# Recognizing a strand and its neighboring helices on toxin RelG

A binder for this site on the bacterial toxin RelG faces a mixed chemical problem. A strand presents polar backbone groups, nonpolar side chains lie between that strand and the adjacent helices, and charges of both signs surround them. Covering the nonpolar surface releases water, but any polar group buried along with it needs a new partner.

Target sequence: MAEYKVYFRESVEKDFSTIPKKDLQKILRRIAALPEDPRPQRHEKLTGQERYRIRQGRYRIVYSIQDKELTVWVVKVGHRKDIYR

The starting design is a 92-residue minibinder that meets the site with its first two helices: HLRATLAHYRRDVDGLVGQADRFLKKAKKQKSAEYYEIAILAYQMGITMAKREAEFLGELTGYTKELDELAAKYVAYMEKQKKEAEELLKAL

Predicted starting complex, target first:
């Protein structure tokens, strides 16, 4: 069974700095599950892109999948009200 | 071939180490509990992924001994860095 590597885009490092500690811990646990299951049952594929979105409470985790490279790139993390800014 | 396989492994795992190290550096600079926690989790994920990729490539290529030995070096480094981050977080 193939396992995916998980990398964070530079902008996501800044996204993390704005998230309360207890919410961040939950978000990181969801991200840590992506290596084994990058397309979990409740994912959303964003139209016209190889981009995916999953939920953690009021937060959204947006990522891309490169199946050939077995790689997930986390591209944005934010409160659902902020994810589209 | 063995050398190409090891080079591929090193490239991928160097990336995992580098991102965790960057979080740790930011945590130290800012004295930020949040960035220490991010670094700790990035090292945990990096350790897990380094082991899993060595197992996967070992199964695929047959170079299990060589990949396990290389993975052990990366895992030891990341465990040391993770422990340092945990101690620094505790001292805040």
């Amino acid at each position: 069974m193939a396992e995916y590597k998980v990398y964070f885009r530079e902008s996501v490092e800044k996204d993390f700095s704005t998230i309360p500690k207890k919410d961040l811990q939950k978000i990181l646990r969801r991200i840590a599950a992506l290596p084994e299951d990058p397309r979990p049952q409740r994912h959303e594929k964003l139209t016209g892109q190889e981009r995916y979105r999953i939920r953690q409470g009021r937060y959204r985790i947006v990522y891309s999948i490169q199946d050939k490279e077995l790689t997930v790139w986390v591209v944005k993390v934010g409160h659902r009200k902020d994810i589209y800014r | 071939h063995l050398r190409a396989t090891l080079a591929h492994y090193r490239r991928d795992v160097d990336g995992l180490v580098g991102q965790a190290d960057r979080f740790l550096k930011k945590a130290k600079k800012q004295k930020s509990a949040e960035y220490y926690e991010i670094a700790i989790l990035a090292y945990q994920m990096g350790i897990t992924m380094a082991k899993r990729e060595a197992e996967f490539l070992g199964e695929l290529t047959g170079y299990t001994k060589e990949l396990d030995e290389l993975a052990a070096k990366y895992v030891a480094y990341m465990e040391k860095q993770k422990k340092e981050a945990e101690e620094l977080l505790k001292a805040l």

All structures and binding effects described here are predicted by computation, and none is measured. Each mutant is made from, and compared with, the working design, meaning the best design so far.

## Mutant 1: K26→R

Binder K26, on helix 1, forms a salt bridge with target E13. With K26→R, the complex is predicted to stay about as stable as before. Arginine makes the same bridge, which suggests that either cation serves. The working design keeps lysine.

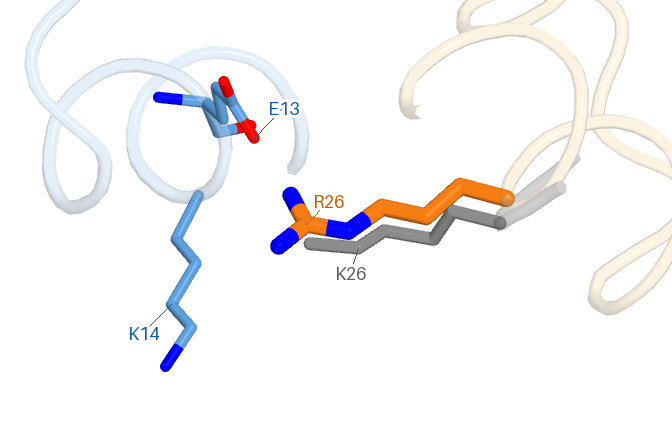
K26→R beside target E13 and K14, with the old side chain in gray, the new one in orange and target residues in blue. Dashes in these pictures mark polar contacts in a single prediction; only those that persist from model to model count as bonds in the text.

## Mutant 2: E37→H + F56→W

On binder helix 2, E37 pairs with target K21 and hydrogen-bonds to Q25, while F56 rests against target A2. The prediction flags a possible loss of affinity for E37→H + F56→W, and neither is kept. No reliable bound arrangement emerges. Loss of the charge pair or the bulk of tryptophan could be responsible, but their effects cannot be separated.

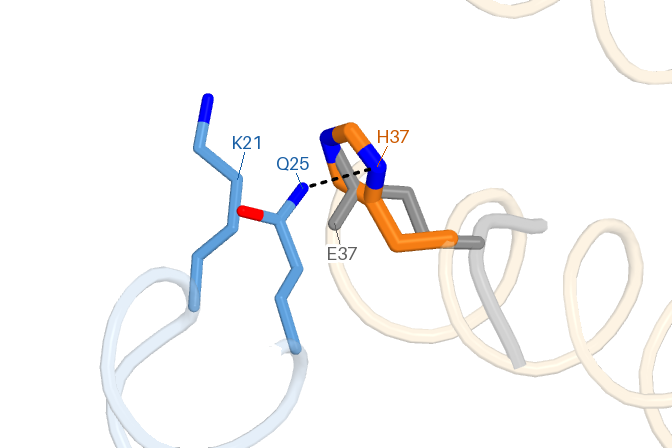
E37→H with target K21 and Q25.

## Mutant 3: M49→Y

Binder M49, on helix 2, lies against K5 and V6 of the target strand. Due to M49→Y, the modelled interaction is reinforced, and tyrosine enters the working design.

The ring contacts target E3 and K5, and may offer their methylene groups a broader, more rigid surface. Elsewhere, binder L16 gains contact with target K5, and binder L41 with target A32. The binder also gives up the bridge from R22 to target E13, and the packing of F23 and Y35 against target F16 and S17, respectively.

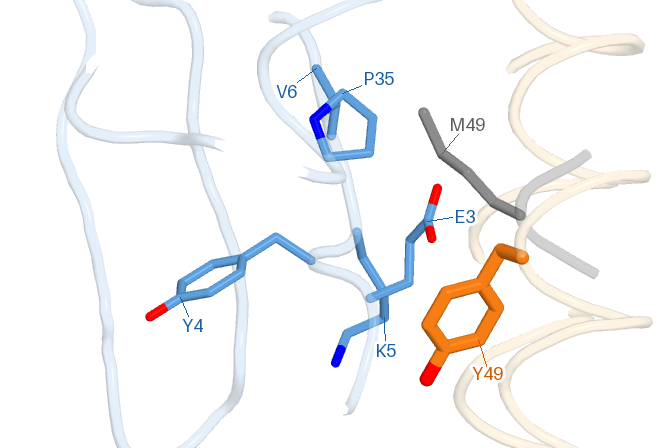
M49→Y with target E3, Y4, K5, V6 and P35.

## Mutant 4: D12→L + L16→M

On helix 1, binder D12 forms a salt bridge with target K5, and binder L16 touches target K5 and Y7. If D12→L + L16→M is made, the binder is expected to bind less well, so both old residues stay.

Methionine preserves the contacts of position 16, whereas L12 only grazes target K5 and Y7. The lost charge pair is a plausible cause, although it is not tested alone and binder R22 regains its bridge to target E13.

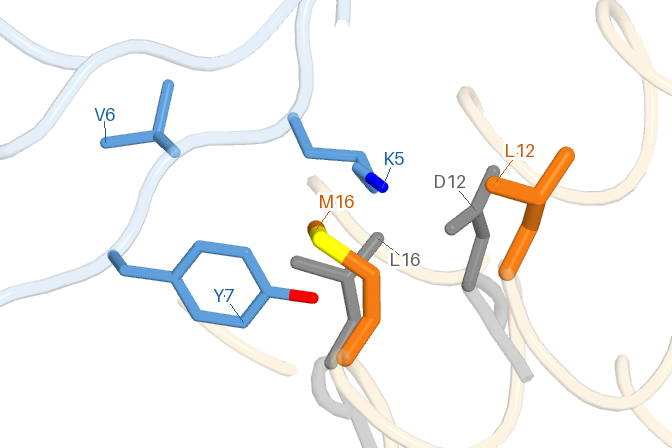
D12→L + L16→M with target K5, V6 and Y7.

## Mutant 5: Y35→H

Binder Y35, on helix 2, leans on target E13. Between Y35→H and the working design, the predicted advantage goes to the mutant, and histidine is carried forward.

H35 makes only marginal contact with E13. Binder E34 now reaches target S17, while binder E37 loses its packing against target K21. The smaller ring may let the helix settle differently, but these contacts do not clearly explain the gain.

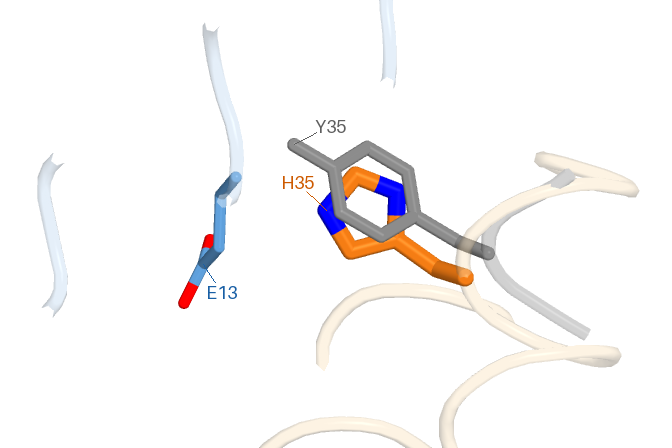
Y35→H with target E13.

## Mutant 6: M45→W

Binder M45 extends from helix 2 to the nonpolar target residues V6, F8 and P35. Owing to M45→W, the complex is predicted to weaken greatly, and methionine stays. The mutant cannot be placed on the target with confidence. A rigid indole probably does not fit the space that a flexible, unbranched chain occupies.

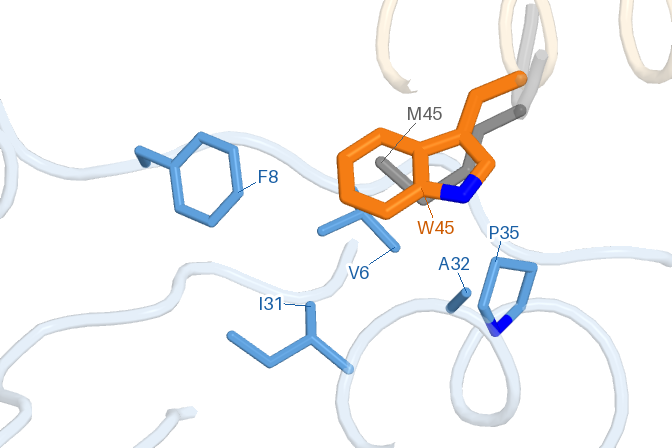
M45→W with target V6, F8, I31, A32 and P35.

## Mutant 7: K26→R

In the present working design, binder K26 both lies against target E13 and pairs with its charge. Here K26→R registers as possibly neutral for computed affinity, and is not adopted. Arginine bridges to target E10 as well as E13, while binder E34 loses touch with target S17. An additional charge pair may be worth little where water competes for both partners.

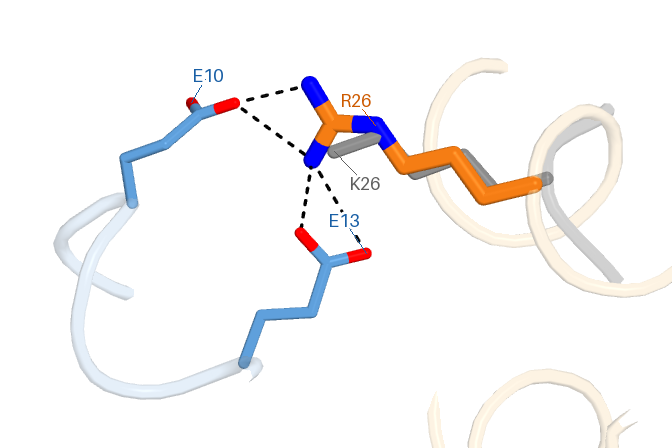
K26→R with target E10 and E13.

## Mutant 8: Q19→N

Binder Q19, on helix 1, hydrogen-bonds to the backbone of target V6 and F8 and rests against Y7. Due to Q19→N, the predicted interaction is severely undermined, and glutamine is retained.

Asparagine keeps the Y7 contact and the bond to F8 but loses the bond to V6. Binder R22 gains contact with target E10, while binder E34 and Y49 lose target S17 and E3, respectively. One methylene shorter, the amide apparently cannot satisfy both backbone sites.

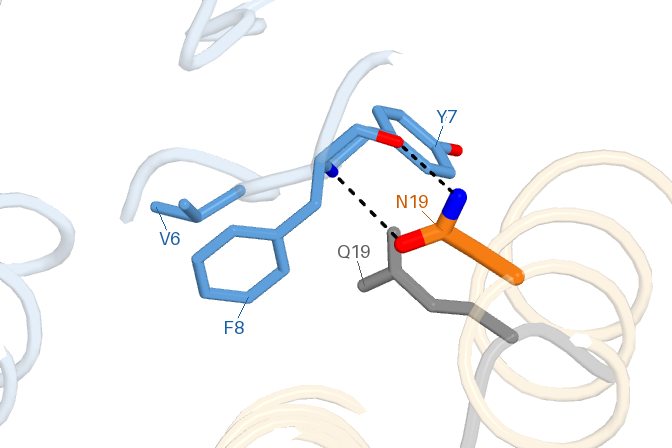
Q19→N with target V6, Y7 and F8.

## Mutant 9: Q19→M

The same glutamine, bonded to the backbone of target V6 and F8, is now exchanged for a residue of similar length. If Q19→M is made, the binder is expected to bind far worse, so Q19 remains. The model finds no dependable binding geometry. Methionine lacks the amide's donor and acceptor, and together with the asparagine result this suggests that the site needs both reach and hydrogen bonding.

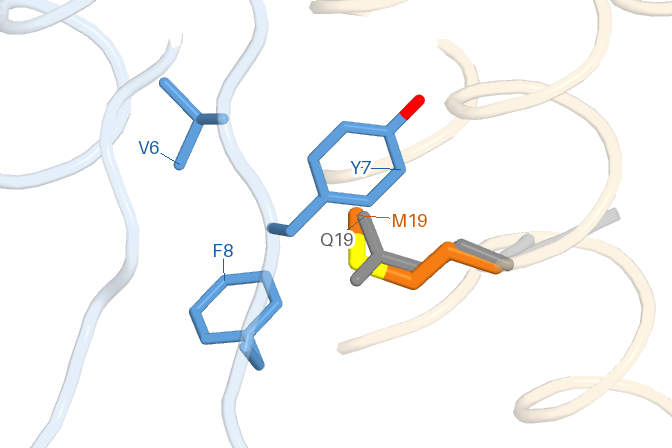
Q19→M, laid onto the working design's pose, with target V6, Y7 and F8.

## Mutant 10: E37→R

Binder E37 at this stage only brushes K21, L24, Q25 and L28 on a target helix. With E37→R set against the working design, the predicted advantage lies heavily with the working design, which stands. Arginine presses against target K21, bringing two positive charges together. Repulsion is the likely cost, so even a lightly engaged position can be constrained by its neighbors.

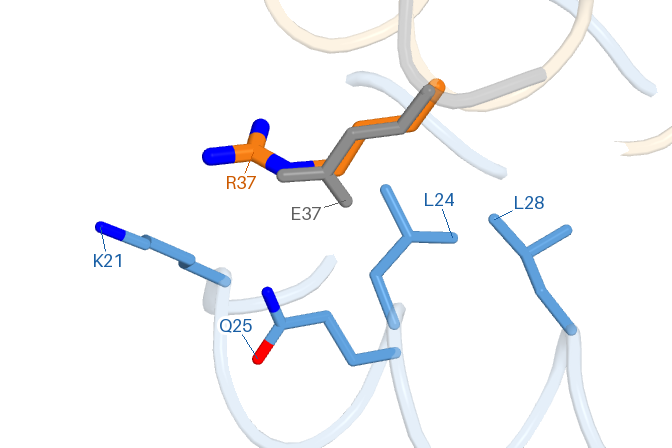
E37→R with target K21, L24, Q25 and L28.

## Mutant 11: F23→N

Binder F23, on helix 1, sits against target F8 and E13. Owing to F23→N, the modelled complex weakens sharply, and phenylalanine is kept. Asparagine hydrogen-bonds to E13 but leaves F8, and binder K26 also loses its packing against E13. The new polar bond seems a poor exchange for the burial of an aromatic surface.

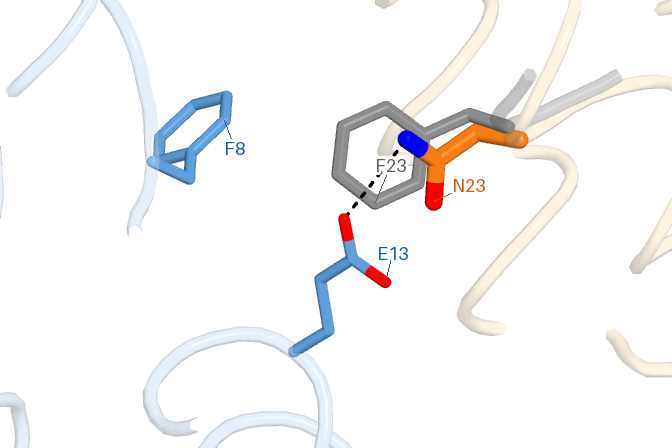
F23→N with target F8 and E13.

## Mutant 12: Q19→V + I38→V

Binder Q19 bonds to the target strand's backbone, while I38, on binder helix 2, contacts target F16 and L28. The prediction flags a possible large loss of affinity for Q19→V + I38→V, and the pair is set aside.

No trustworthy complex is obtained. Valine cannot make glutamine's side-chain hydrogen bonds, which fits the other results at position 19, though reduced packing at position 38 may contribute.

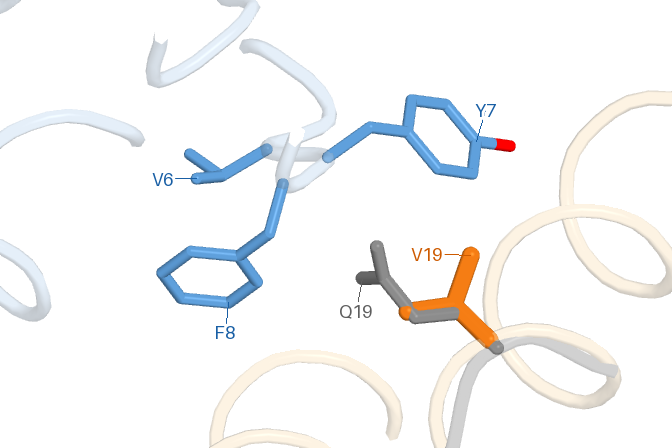
Q19→V, laid onto the working design's pose, with target V6, Y7 and F8.

## Mutant 13: I38→L

Binder I38, in contact with target F16 and L28, is replaced by its isomer. Due to I38→L, the computed interaction is reinforced, and leucine joins the working design.

L38 keeps F16 and exchanges L28 for target F8. Binder L16 gains a backbone hydrogen bond to target Y7, while binder K26 loses packing against target E13. Moving the branch one carbon outward probably suits the two aromatic rings better, without adding volume.

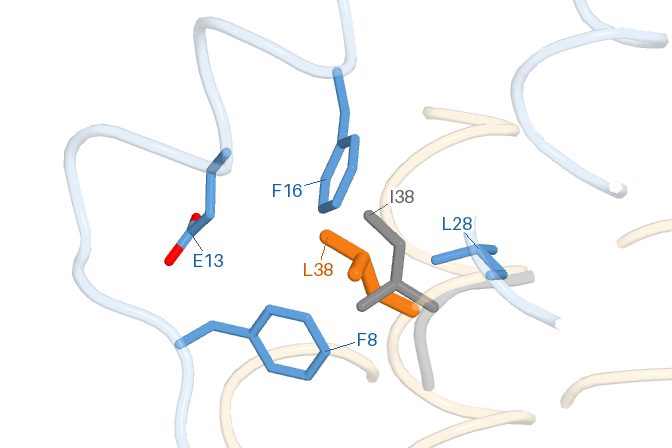
I38→L with target F8, E13, F16 and L28.

## Mutant 14: L16→F + K26→L

Binder L16 touches target K5 and Y7 and makes a backbone hydrogen bond to Y7. Binder K26 now pairs with target E10 and E13. If L16→F + K26→L is made, binding is predicted to be much worse, and neither is retained.

The binder's placement becomes uncertain. Phenylalanine may crowd the strand and leucine cannot form salt bridges, but the share of each is unknown.

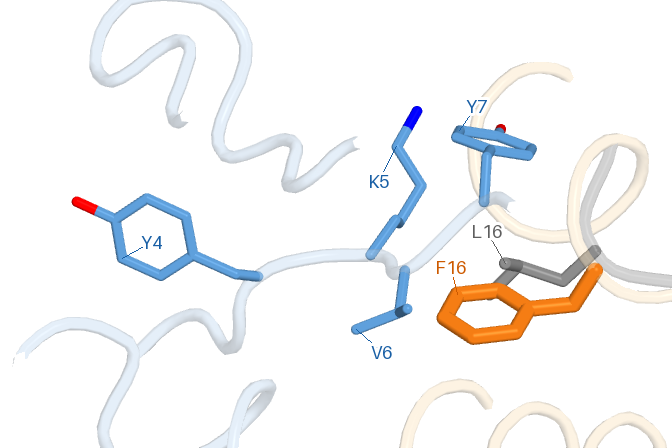
L16→F with target Y4, K5, V6 and Y7.

## Mutant 15: L41→V + R52→K

On binder helix 2, L41 meets target L28 and A32, and R52 bridges target E3 and E36. Between L41→V + R52→K and the working design, the predicted advantage goes to the mutant, and both substitutions are carried forward.

Valine retains only L28, while lysine preserves both salt bridges and also lies against E3. Binder M45 gains contact with target A32, and binder E37 with target L24. The smaller side chains may let the helix seat more closely, though neither can be credited alone.

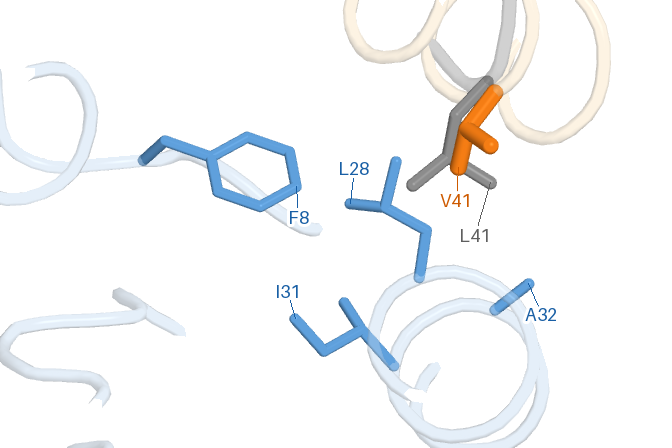
L41→V with target F8, L28, I31 and A32.

## Mutant 16: L16→W

Binder L16 still rests on target K5 and Y7, with its backbone bond to Y7 in place. Owing to L16→W, the complex is expected to weaken greatly, and leucine stays. The computation settles on no convincing arrangement. The indole is plausibly too large for the space between binder helix and target strand.

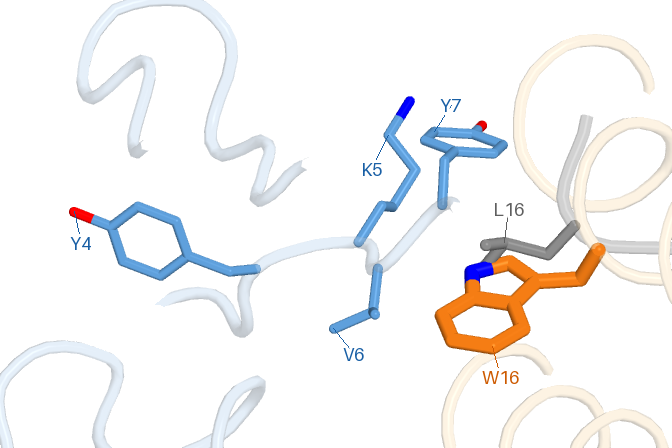
L16→W with target Y4, K5, V6 and Y7.

## Mutant 17: E37→D

Binder E37 now contacts target L24 and Q25 and hydrogen-bonds to Q25. The model flags a possible loss of affinity for E37→D, so glutamate remains. Aspartate loses the hydrogen bond and only skims target L24 and L28, although binder E34 picks up contact with L24. Since the charge is unchanged, reach appears to matter here too.

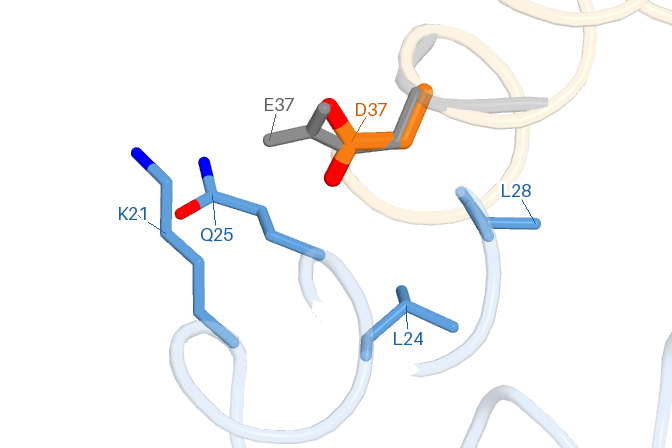
E37→D with target K21, L24, Q25 and L28.

## Mutant 18: L16→D

Binder L16, against target K5 and Y7, is exchanged for a short acidic residue. Due to L16→D, the predicted interaction is badly undermined, and the substitution is dropped. No well-defined bound state is found. Any attraction to K5 is probably outweighed by lost nonpolar contact and the cost of stripping water from a carboxylate.

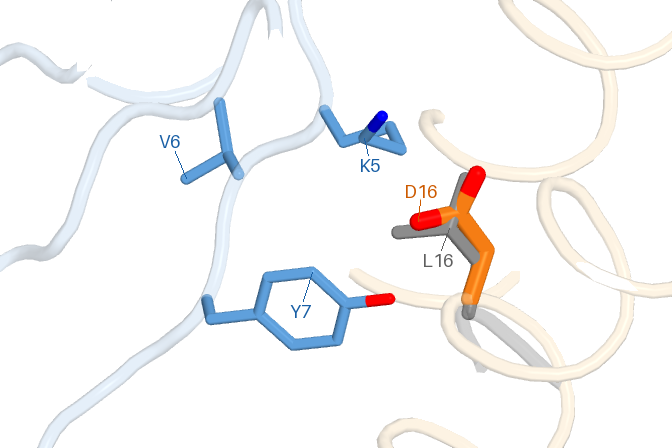
L16→D, laid onto the working design's pose, with target K5, V6 and Y7.

## Mutant 19: Y49→F

Binder Y49 lies across target E3 and K5. If Y49→F is made, the binder is expected to bind about equally well, and the working design keeps tyrosine. Phenylalanine touches the same residues, implying that the ring matters more than the hydroxyl.

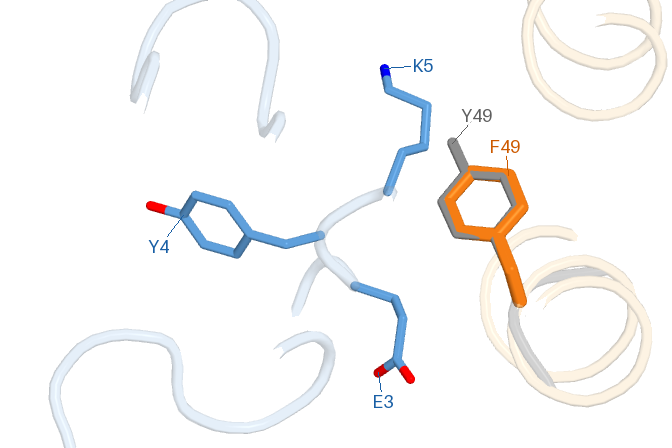
Y49→F with target E3, Y4 and K5.

## The final design and what RelG asks of a binder

The best design overall is mutant 15, which carries Y35→H + I38→L + L41→V + M49→Y + R52→K and is predicted to bind far better than the starting design, with a confidently modelled interface.

Final sequence: HLRATLAHYRRDVDGLVGQADRFLKKAKKQKSAEHYELAIVAYQMGITYAKKEAEFLGELTGYTKELDELAAKYVAYMEKQKKEAEELLKAL

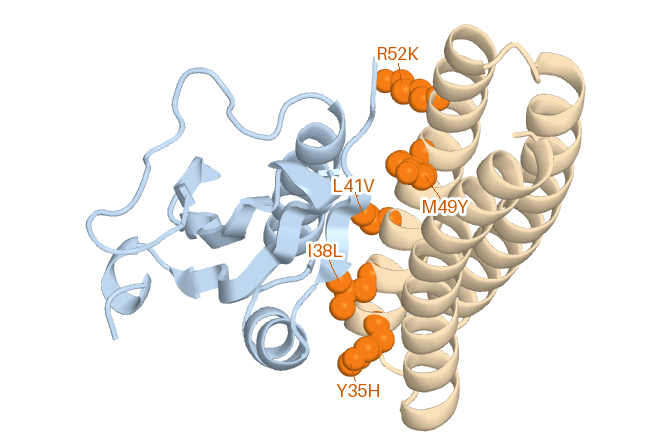
The whole final complex, with the target in pale blue, the binder in pale orange and side chains that differ from the start as orange spheres.

Along the target strand, the predictions favor glutamine at binder position 19, long enough to bond to the backbone of both V6 and F8. They favor leucine at 16 and an aromatic ring, tyrosine or phenylalanine, at 49. Around target F8, they prefer closely fitted nonpolar residues: phenylalanine at 23, leucine at 38 and flexible methionine at 45.

At the polar margin, the favored binder residues are glutamate at 37, histidine at 35 and either lysine or arginine at 26. Aspartate at 12, valine at 41 and lysine at 52 are supported only by paired substitutions.

The predictions argue against tryptophan at 16 or 45, small polar residues in place of L16 or F23, a positive charge beside target K21, and shortening the side chain at 19 or 37. They also disfavor giving up the amide that faces the strand.